Mutating a minibinder against the HPr family phosphocarrier protein

The target is an HPr family phosphocarrier protein from Eubacteriales.

Target sequence: MKRSFIIKNELGLHARPISKWLAVFKESDALVNVFKGDKKFNGKSMISLMQTAAKKDDEITVEIIGDSEDILIEELSLLIEDGFGE

Starting binder sequence: GIDELIERASEERLRRIVAAGEEIFNKYEDEVDEEIKEPYYRLAERFVRLTRENPEAYERIARDFIRALLRLIRRHPRMYRELIREIRRIAA

Folding the sequences together gives this model.
Amino acid sequence: MKRSFIIKNELGLHARPISKWLAVFKESDALVNVFKGDKKFNGKSMISLMQTAAKKDDEITVEIIGDSEDILIEELSLLIEDGFGE
Amino acid sequence: GIDELIERASEERLRRIVAAGEEIFNKYEDEVDEEIKEPYYRLAERFVRLTRENPEAYERIARDFIRALLRLIRRHPRMYRELIREIRRIAA
């Protein structure tokens, strides 16, 4: 399952937002890929997510492959759309 | 010892050790408090910034990150033991 998002929070993907992102997948064996531009990143790695350098108004595409991908993408969507509470 | 393995590890092995350290921290994150989590986040942010700004120095930056991570988790014996085991597995 694949969906695109616009980053809402001013500082983008730094450690605190990413910690919340990773918590979505804590109990899951799903594969999570993140695409920004023509680059692919590991969506279950804090270091890889920071390497996106995604900030406010950047577009990322998230791909979730595994059990409960529809539930997981909706949980992630709520976090991203809320700007990770920032 | 462990320090010699870190010092002699190739860039490929250092990348694998960094990934292993991250996976171990994620595994135990709910069990540690902010006094461990916050310094880890700062280490990770510093690692990403320094390797982006100085890609030619990746090996030195990665060795420094791994050593700092070992110092940070020393007071959490399970994380420490697991990272030591992974370093030996990857770099021996």
């Amino acid at each position: 399952m694949k969906r695109s998002f616009i980053i809402k929070n001013e500082l983008g993907l730094h450690a605190r937002p990413i910690s919340k992102w990773l918590a979505v997948f804590k109990e899951s064996d799903a594969l999570v890929n993140v695409f920004k531009g023509d680059k692919k990143f590991n969506g279950k790695s804090m270091i890889s997510l920071m390497q996106t350098a995604a900030k406010k108004d950047d577009e990322i595409t998230v791909e979730i492959i595994g059990d409960s991908e529809d539930i997981l993408i909706e949980e992630l969507s709520l976090l991203i759309e809320d700007g990770f509470g920032e | 010892g462990i320090d010699e393995l870190i010092e002699r590890a190739s860039e490929e092995r250092l990348r694998r050790i960094v990934a292993a350290g991250e996976e171990i921290f994620n595994k135990y994150e709910d069990e540690v408090d902010e006094e461990i989590k916050e310094p880890y986040y700062r280490l990770a942010e510093r690692f990403v910034r320094l390797t982006r700004e100085n890609p030619e120095a990746y090996e030195r930056i990665a060795r420094d990150f791994i050593r700092a991570l070992l110092r940070l988790i020393r007071r959490h014996p399970r994380m420490y033991r697991e990272l030591i085991r992974e370093i030996r597995r990857i770099a021996a």

All structures and effects described here are computed predictions, and none has been confirmed by experiment.

The first mutant changes E to P at position 22, in the binder's second helix, and F to I at position 65, in its fourth. The result is a large predicted loss against the starting design. Binder E22 hydrogen bonds to target S45 and to the backbone of target M46 and I47, whereas proline only grazes I47. Binder position 65 loses its own faint contact with I47. Proline may also distort the helix, but the two mutations cannot be judged separately.

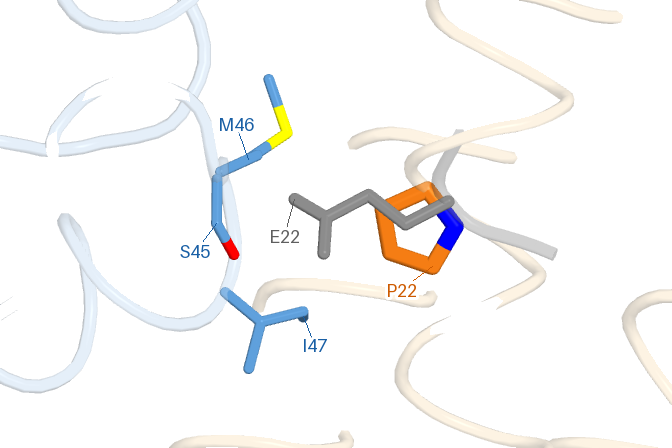
E to P at binder position 22 beside target S45, M46 and I47, with the old side chain gray, the new one orange and target residues blue. Here and below, any dashes link polar atoms that lie close in one sampled model; the text follows the consensus of the predictions, so the two can differ.

V to Y at position 48, in the third helix, is predicted to be deleterious. The valine rests against target I47, M50 and Q51. Tyrosine adds a hydrogen bond to the M50 backbone but leaves I47, and binder E22 no longer lies snugly against target S45. A compact hydrophobic group seems to suit this spot better than a large ring.

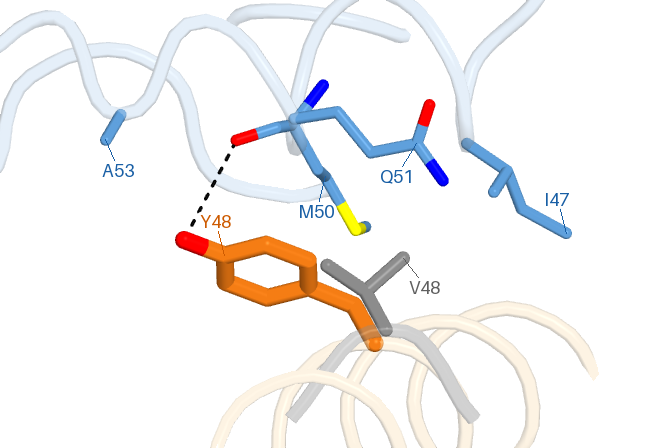
V to Y at binder position 48, with target I47, M50, Q51 and A53.

Two mutations in the third helix, E to D at position 38 and Y to L at position 41, together bring a large predicted loss. Neither acid at binder position 38 holds a lasting contact. Leucine keeps the tyrosine's contacts with target A15 and M46, but has no hydroxyl to bond with target S19. That missing bond is a plausible cause, though this pair does not isolate it.

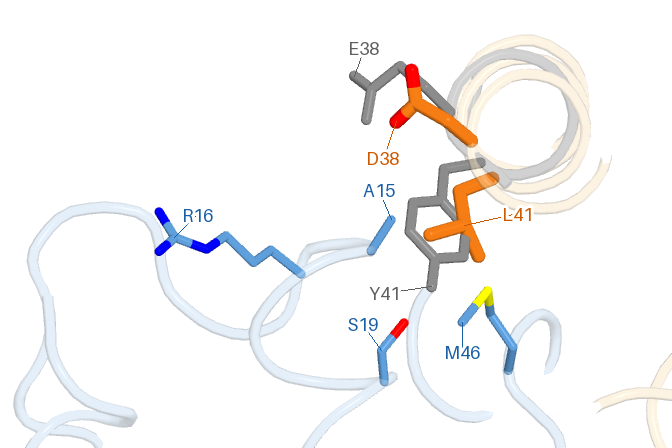
Y to L at binder position 41 and E to D at position 38, with target A15, R16, S19 and M46.

A predicted loss also follows N to I at position 26 with E to S at position 29, both in the second helix. Isoleucine reaches target L22 but gives up a backbone hydrogen bond with target K26. The short serine drops the glutamate's bond to target S19, and binder Y41 loses its bond to S19 too. The added nonpolar contact apparently fails to make up for the polar ones.

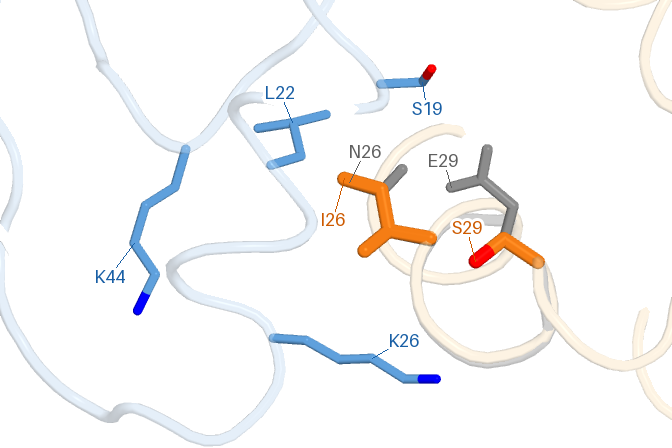
N to I at binder position 26 and E to S at position 29, with target S19, L22, K26 and K44.

Combining A to E at position 19, in the second helix, with A to V at position 44, in the third, is predicted to be beneficial. Binder position 19 has no stable contact before or after. At position 44, alanine only brushes target I47 and M50, while valine settles against M46 and M50. Better filling of this hydrophobic patch is a likely explanation, although neither mutation is tested alone. Both are carried forward, and this mutant becomes the incumbent, the best design so far.

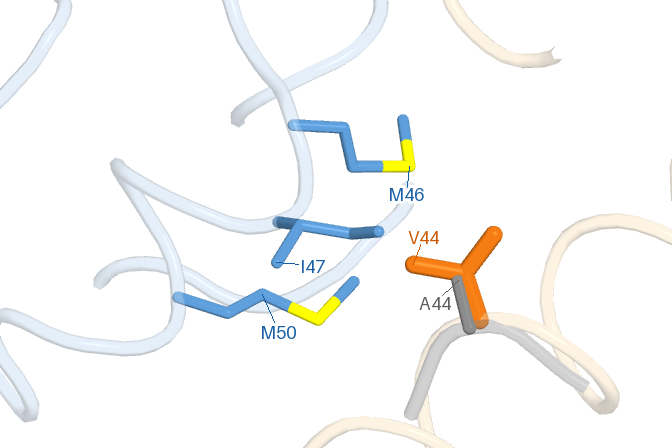
A to V at binder position 44, with target M46, I47 and M50.

Against this new incumbent, N to L at position 26 with F to E at position 47, in the third helix, gives a predicted loss. Leucine lies against target L22 and K26 but lacks the backbone hydrogen bond. Glutamate still touches target I47, placing a charge where an aromatic ring was, which is probably unfavorable beside a hydrocarbon side chain. Binder E45 also loses its hold on target A15.

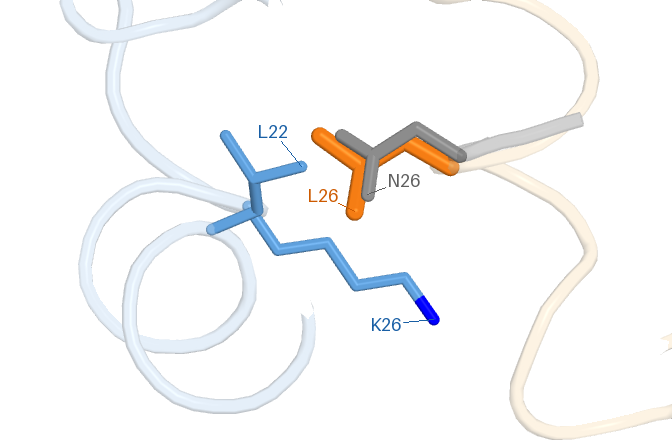
N to L at binder position 26, with target L22 and K26.

E to K at position 22 with K to F at position 27, both in the second helix, is predicted to be strongly deleterious. The mutant cannot be placed reliably on the target, so its contacts cannot be read. Binder K27 had no lasting contact to lose. Lysine at position 22 cannot accept hydrogen bonds from the target backbone as glutamate does, but the cause remains uncertain.

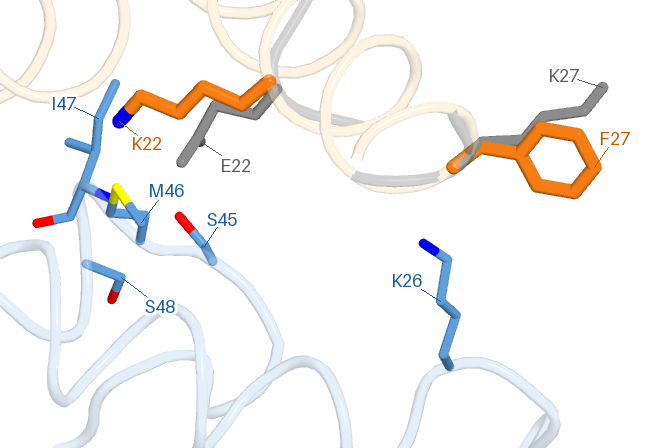
E to K at binder position 22 and K to F at position 27, overlaid on the incumbent's pose, with target K26, S45, M46, I47 and S48.

On its own, E to Y at position 22 produces a large predicted loss. Tyrosine still hydrogen bonds to target S45 and touches S45 and I47, but the bonds to the M46 and I47 backbone disappear. The ring may be too bulky for this site, as well as unable to replace those bonds.

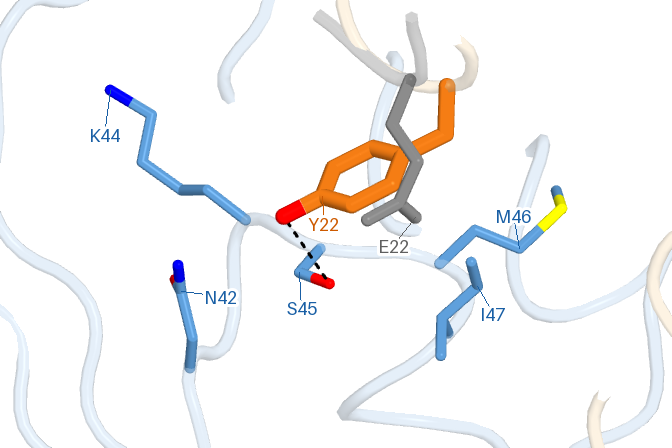
E to Y at binder position 22, with target N42, K44, S45, M46 and I47.

The mutant with E to M at position 22 and E to R at position 38 is predicted to be highly deleterious. Methionine trades the glutamate's hydrogen bonds for nonpolar contact with target M46 and I47. In the incumbent, binder E38 forms a salt bridge with target R16, so arginine turns an attraction into a likely repulsion. Some contacts appear elsewhere, but binder Y41 parts from target S19 and M46, and binder V44 from target M50. Either mutation could be responsible.

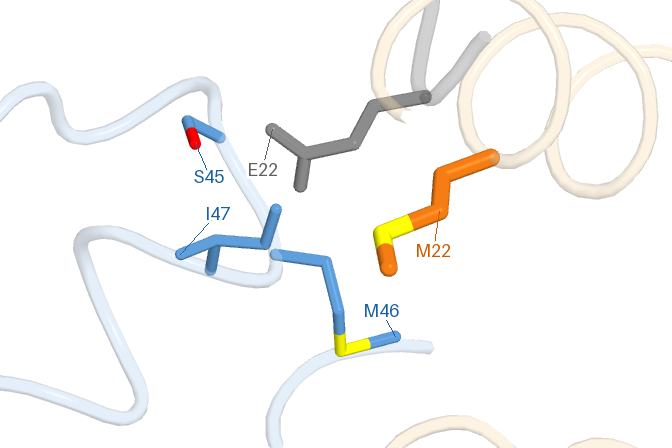
E to M at binder position 22, with target S45, M46 and I47.

E to V at position 22 yields a predicted gain. Valine gives up all the glutamate's hydrogen bonds and simply sits against target I47. Around it, binder E19 now bonds to target S45, binder N26 meets target L22, and binder Y40 replaces Y41 against target M46. The glutamate's bonds are therefore dispensable, and a small nonpolar side chain may let neighboring residues fit better. This mutant becomes the incumbent.

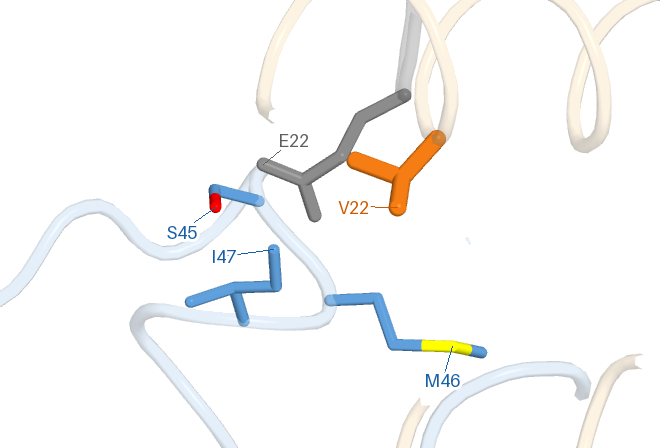
E to V at binder position 22, with target S45, M46 and I47.

With Y to Q at position 41, the predicted loss is large. The tyrosine now spans target A15, R16 and S19 and hydrogen bonds to S19. Glutamine retains only A15, and the salt bridge from binder E38 to target R16 breaks. The ring seems to provide a broad surface and a well-placed hydroxyl that a flexible amide cannot match.

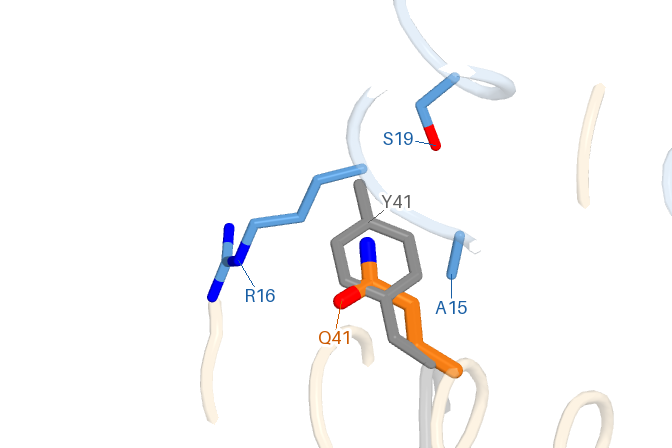
Y to Q at binder position 41, with target A15, R16 and S19.

Changing E to L at position 19 is predicted to be deleterious. Leucine cannot make the glutamate's hydrogen bond to target S45 and only skims S45 and I47. This suggests that, with valine at binder position 22, the glutamate is a useful polar partner for the serine.

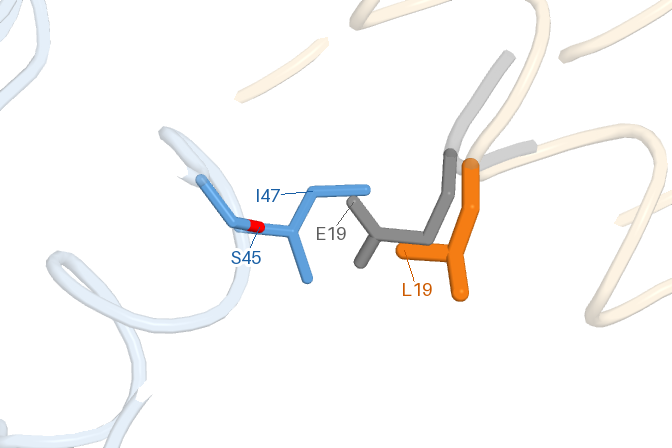
E to L at binder position 19, with target S45 and I47.

A large predicted loss comes from V to F at position 22. Phenylalanine touches target I47 just as valine does, but binder E19 loses its bond to target S45, binder N26 its backbone bond with target K26, and binder Y40 its contact with target M46. As with tyrosine here, bulk is the likely problem, since a ring could push the surrounding surfaces apart.

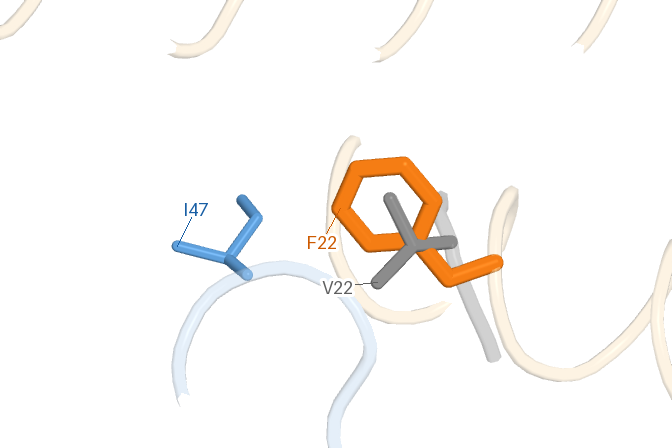
V to F at binder position 22, with target I47.

Y to L at position 40, in the third helix, is predicted to be neutral, and the incumbent stays. Leucine loses the tyrosine's contact with target M46, and binder N26 loses its backbone bond with target K26. Binder V22 picks up M46, which may compensate.

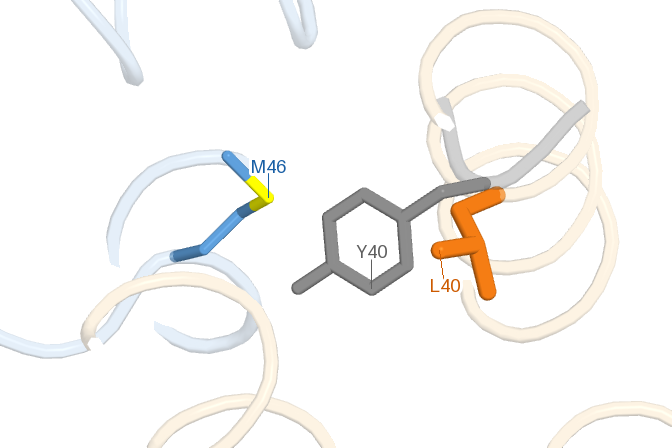
Y to L at binder position 40, with target M46.

For Y to E at position 41, the outcome is a predicted loss. Glutamate touches target A15 and R16 and forms a salt bridge with R16, but binder E38 loses its own bridge to that arginine. One acid thus appears merely to replace another, while the contact and hydrogen bond with target S19 are forfeited.

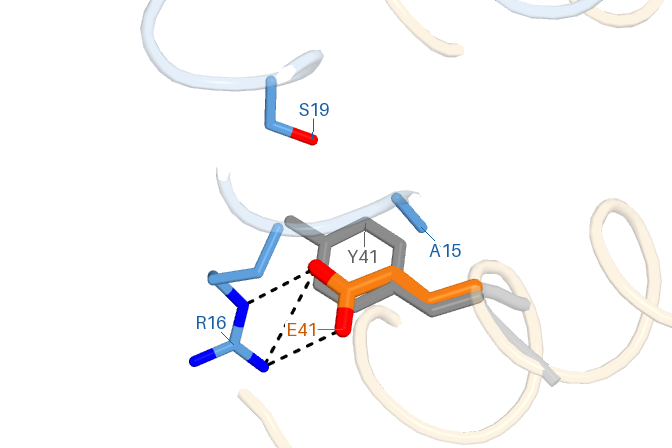
Y to E at binder position 41, with target A15, R16 and S19.

Alone, E to D at position 38 is predicted to be neutral and is not kept. The shorter aspartate preserves the salt bridge with target R16, so charge seems to matter more than length. This also points to leucine at binder position 41 as the likelier culprit in the earlier pair, although that mutant had a different background.

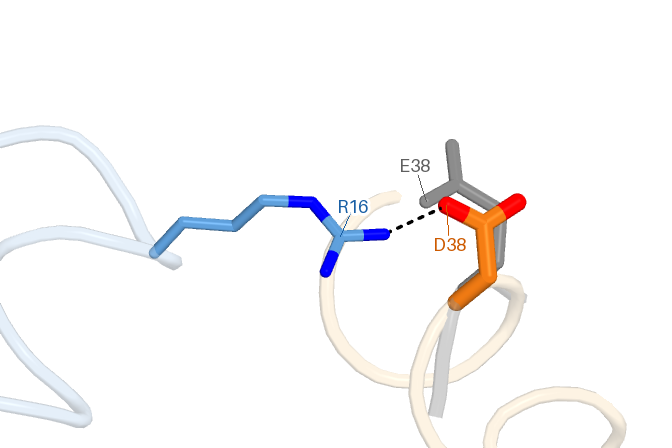
E to D at binder position 38, with target R16.

Pairing E to Q at position 38 with E to R at position 45, also in the third helix, is predicted to be strongly deleterious. Uncharged glutamine loses the salt bridge and hardly reaches target R16. Binder E45 hydrogen bonds to the backbone of target A15 and lies against A15 and M50, whereas arginine keeps only a trace of the M50 contact. New contacts with target M46, I47 and Q51 elsewhere seem insufficient to offset removing both acids, whose separate shares are unknown.

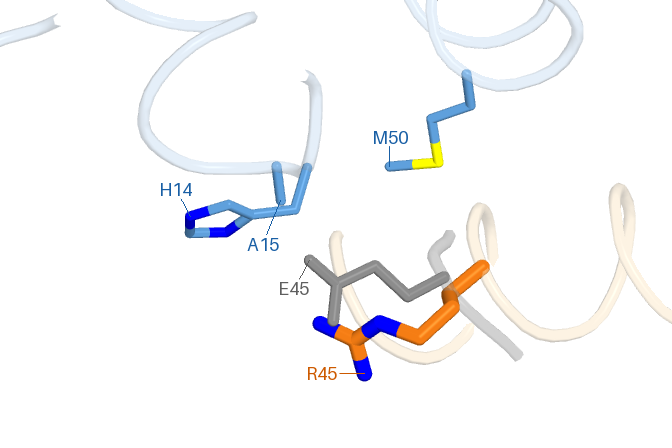
E to R at binder position 45, with target H14, A15 and M50.

Y to W at position 41 with R to E at position 52, further along the same helix, leads to a predicted loss. Tryptophan covers target A15, R16 and S19 and adds M46, but makes no hydrogen bond to S19. Binder position 52 touches the target only lightly in either form, and binder E34 loses a salt bridge with target R16. The pair leaves the cause open, but every replacement of binder Y41 has lacked the S19 bond.

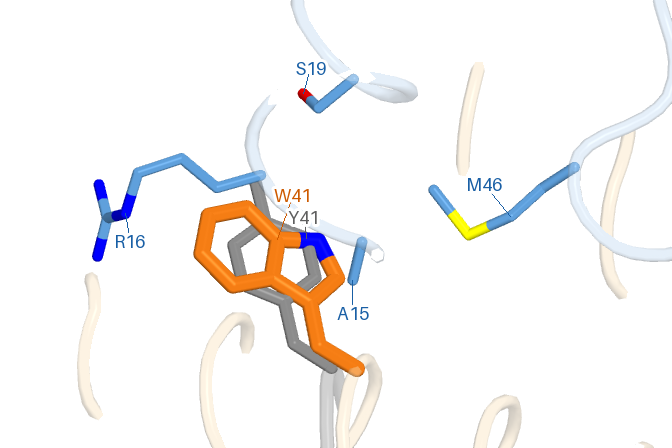
Y to W at binder position 41, with target A15, R16, S19 and M46.

E to D at position 29 is predicted to be neutral, leaving the incumbent in place. Aspartate exchanges the hydrogen bond to target S19 for a salt bridge with target K26, and the two interactions appear to be of similar value.

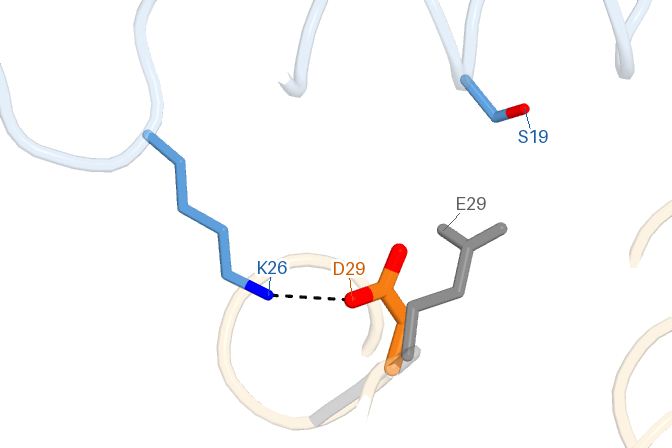
E to D at binder position 29, with target S19 and K26.

The best design carries A to E at position 19, E to V at position 22 and A to V at position 44. It has a confidently modelled interface and represents a large predicted gain over the start.

Final binder sequence: GIDELIERASEERLRRIVEAGVEIFNKYEDEVDEEIKEPYYRLVERFVRLTRENPEAYERIARDFIRALLRLIRRHPRMYRELIREIRRIAA

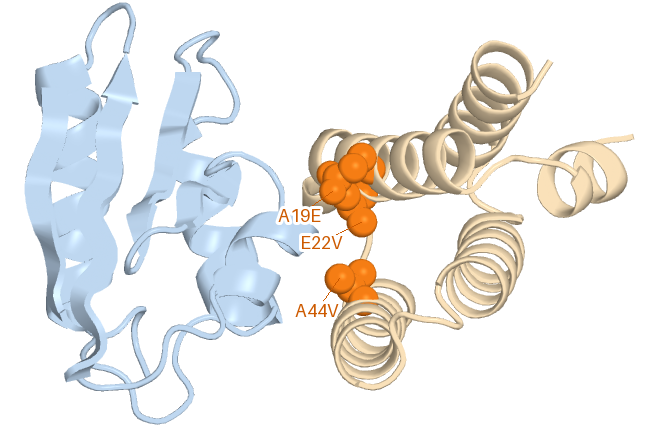
The final complex, with the target pale blue, the binder pale orange and the side chains that differ from the start as orange spheres.

The predictions favor a binder that covers the target's hydrophobic M46, I47 and M50 with valines at positions 22, 44 and 48 and phenylalanine at position 47. Aromatic rings at binder positions 22 and 48 are disfavored, while position 40 tolerates leucine in place of tyrosine. Binder position 41 does best with tyrosine, which spans target A15, R16 and S19 and hydrogen bonds to the serine.

Around this core, the predictions favor acids on the binder: E19 for target S45, E45 for the target A15 backbone, E or D at position 38 for target R16, and E or D at position 29 for target S19 or K26. Binder E34 and D30 add salt bridges to target R16 and K26 respectively, though neither is mutated here. On the weaker evidence of paired mutations, it seems best to keep binder N26 and to avoid proline, lysine or methionine at position 22, arginine at positions 38 and 45, and a charge at position 47.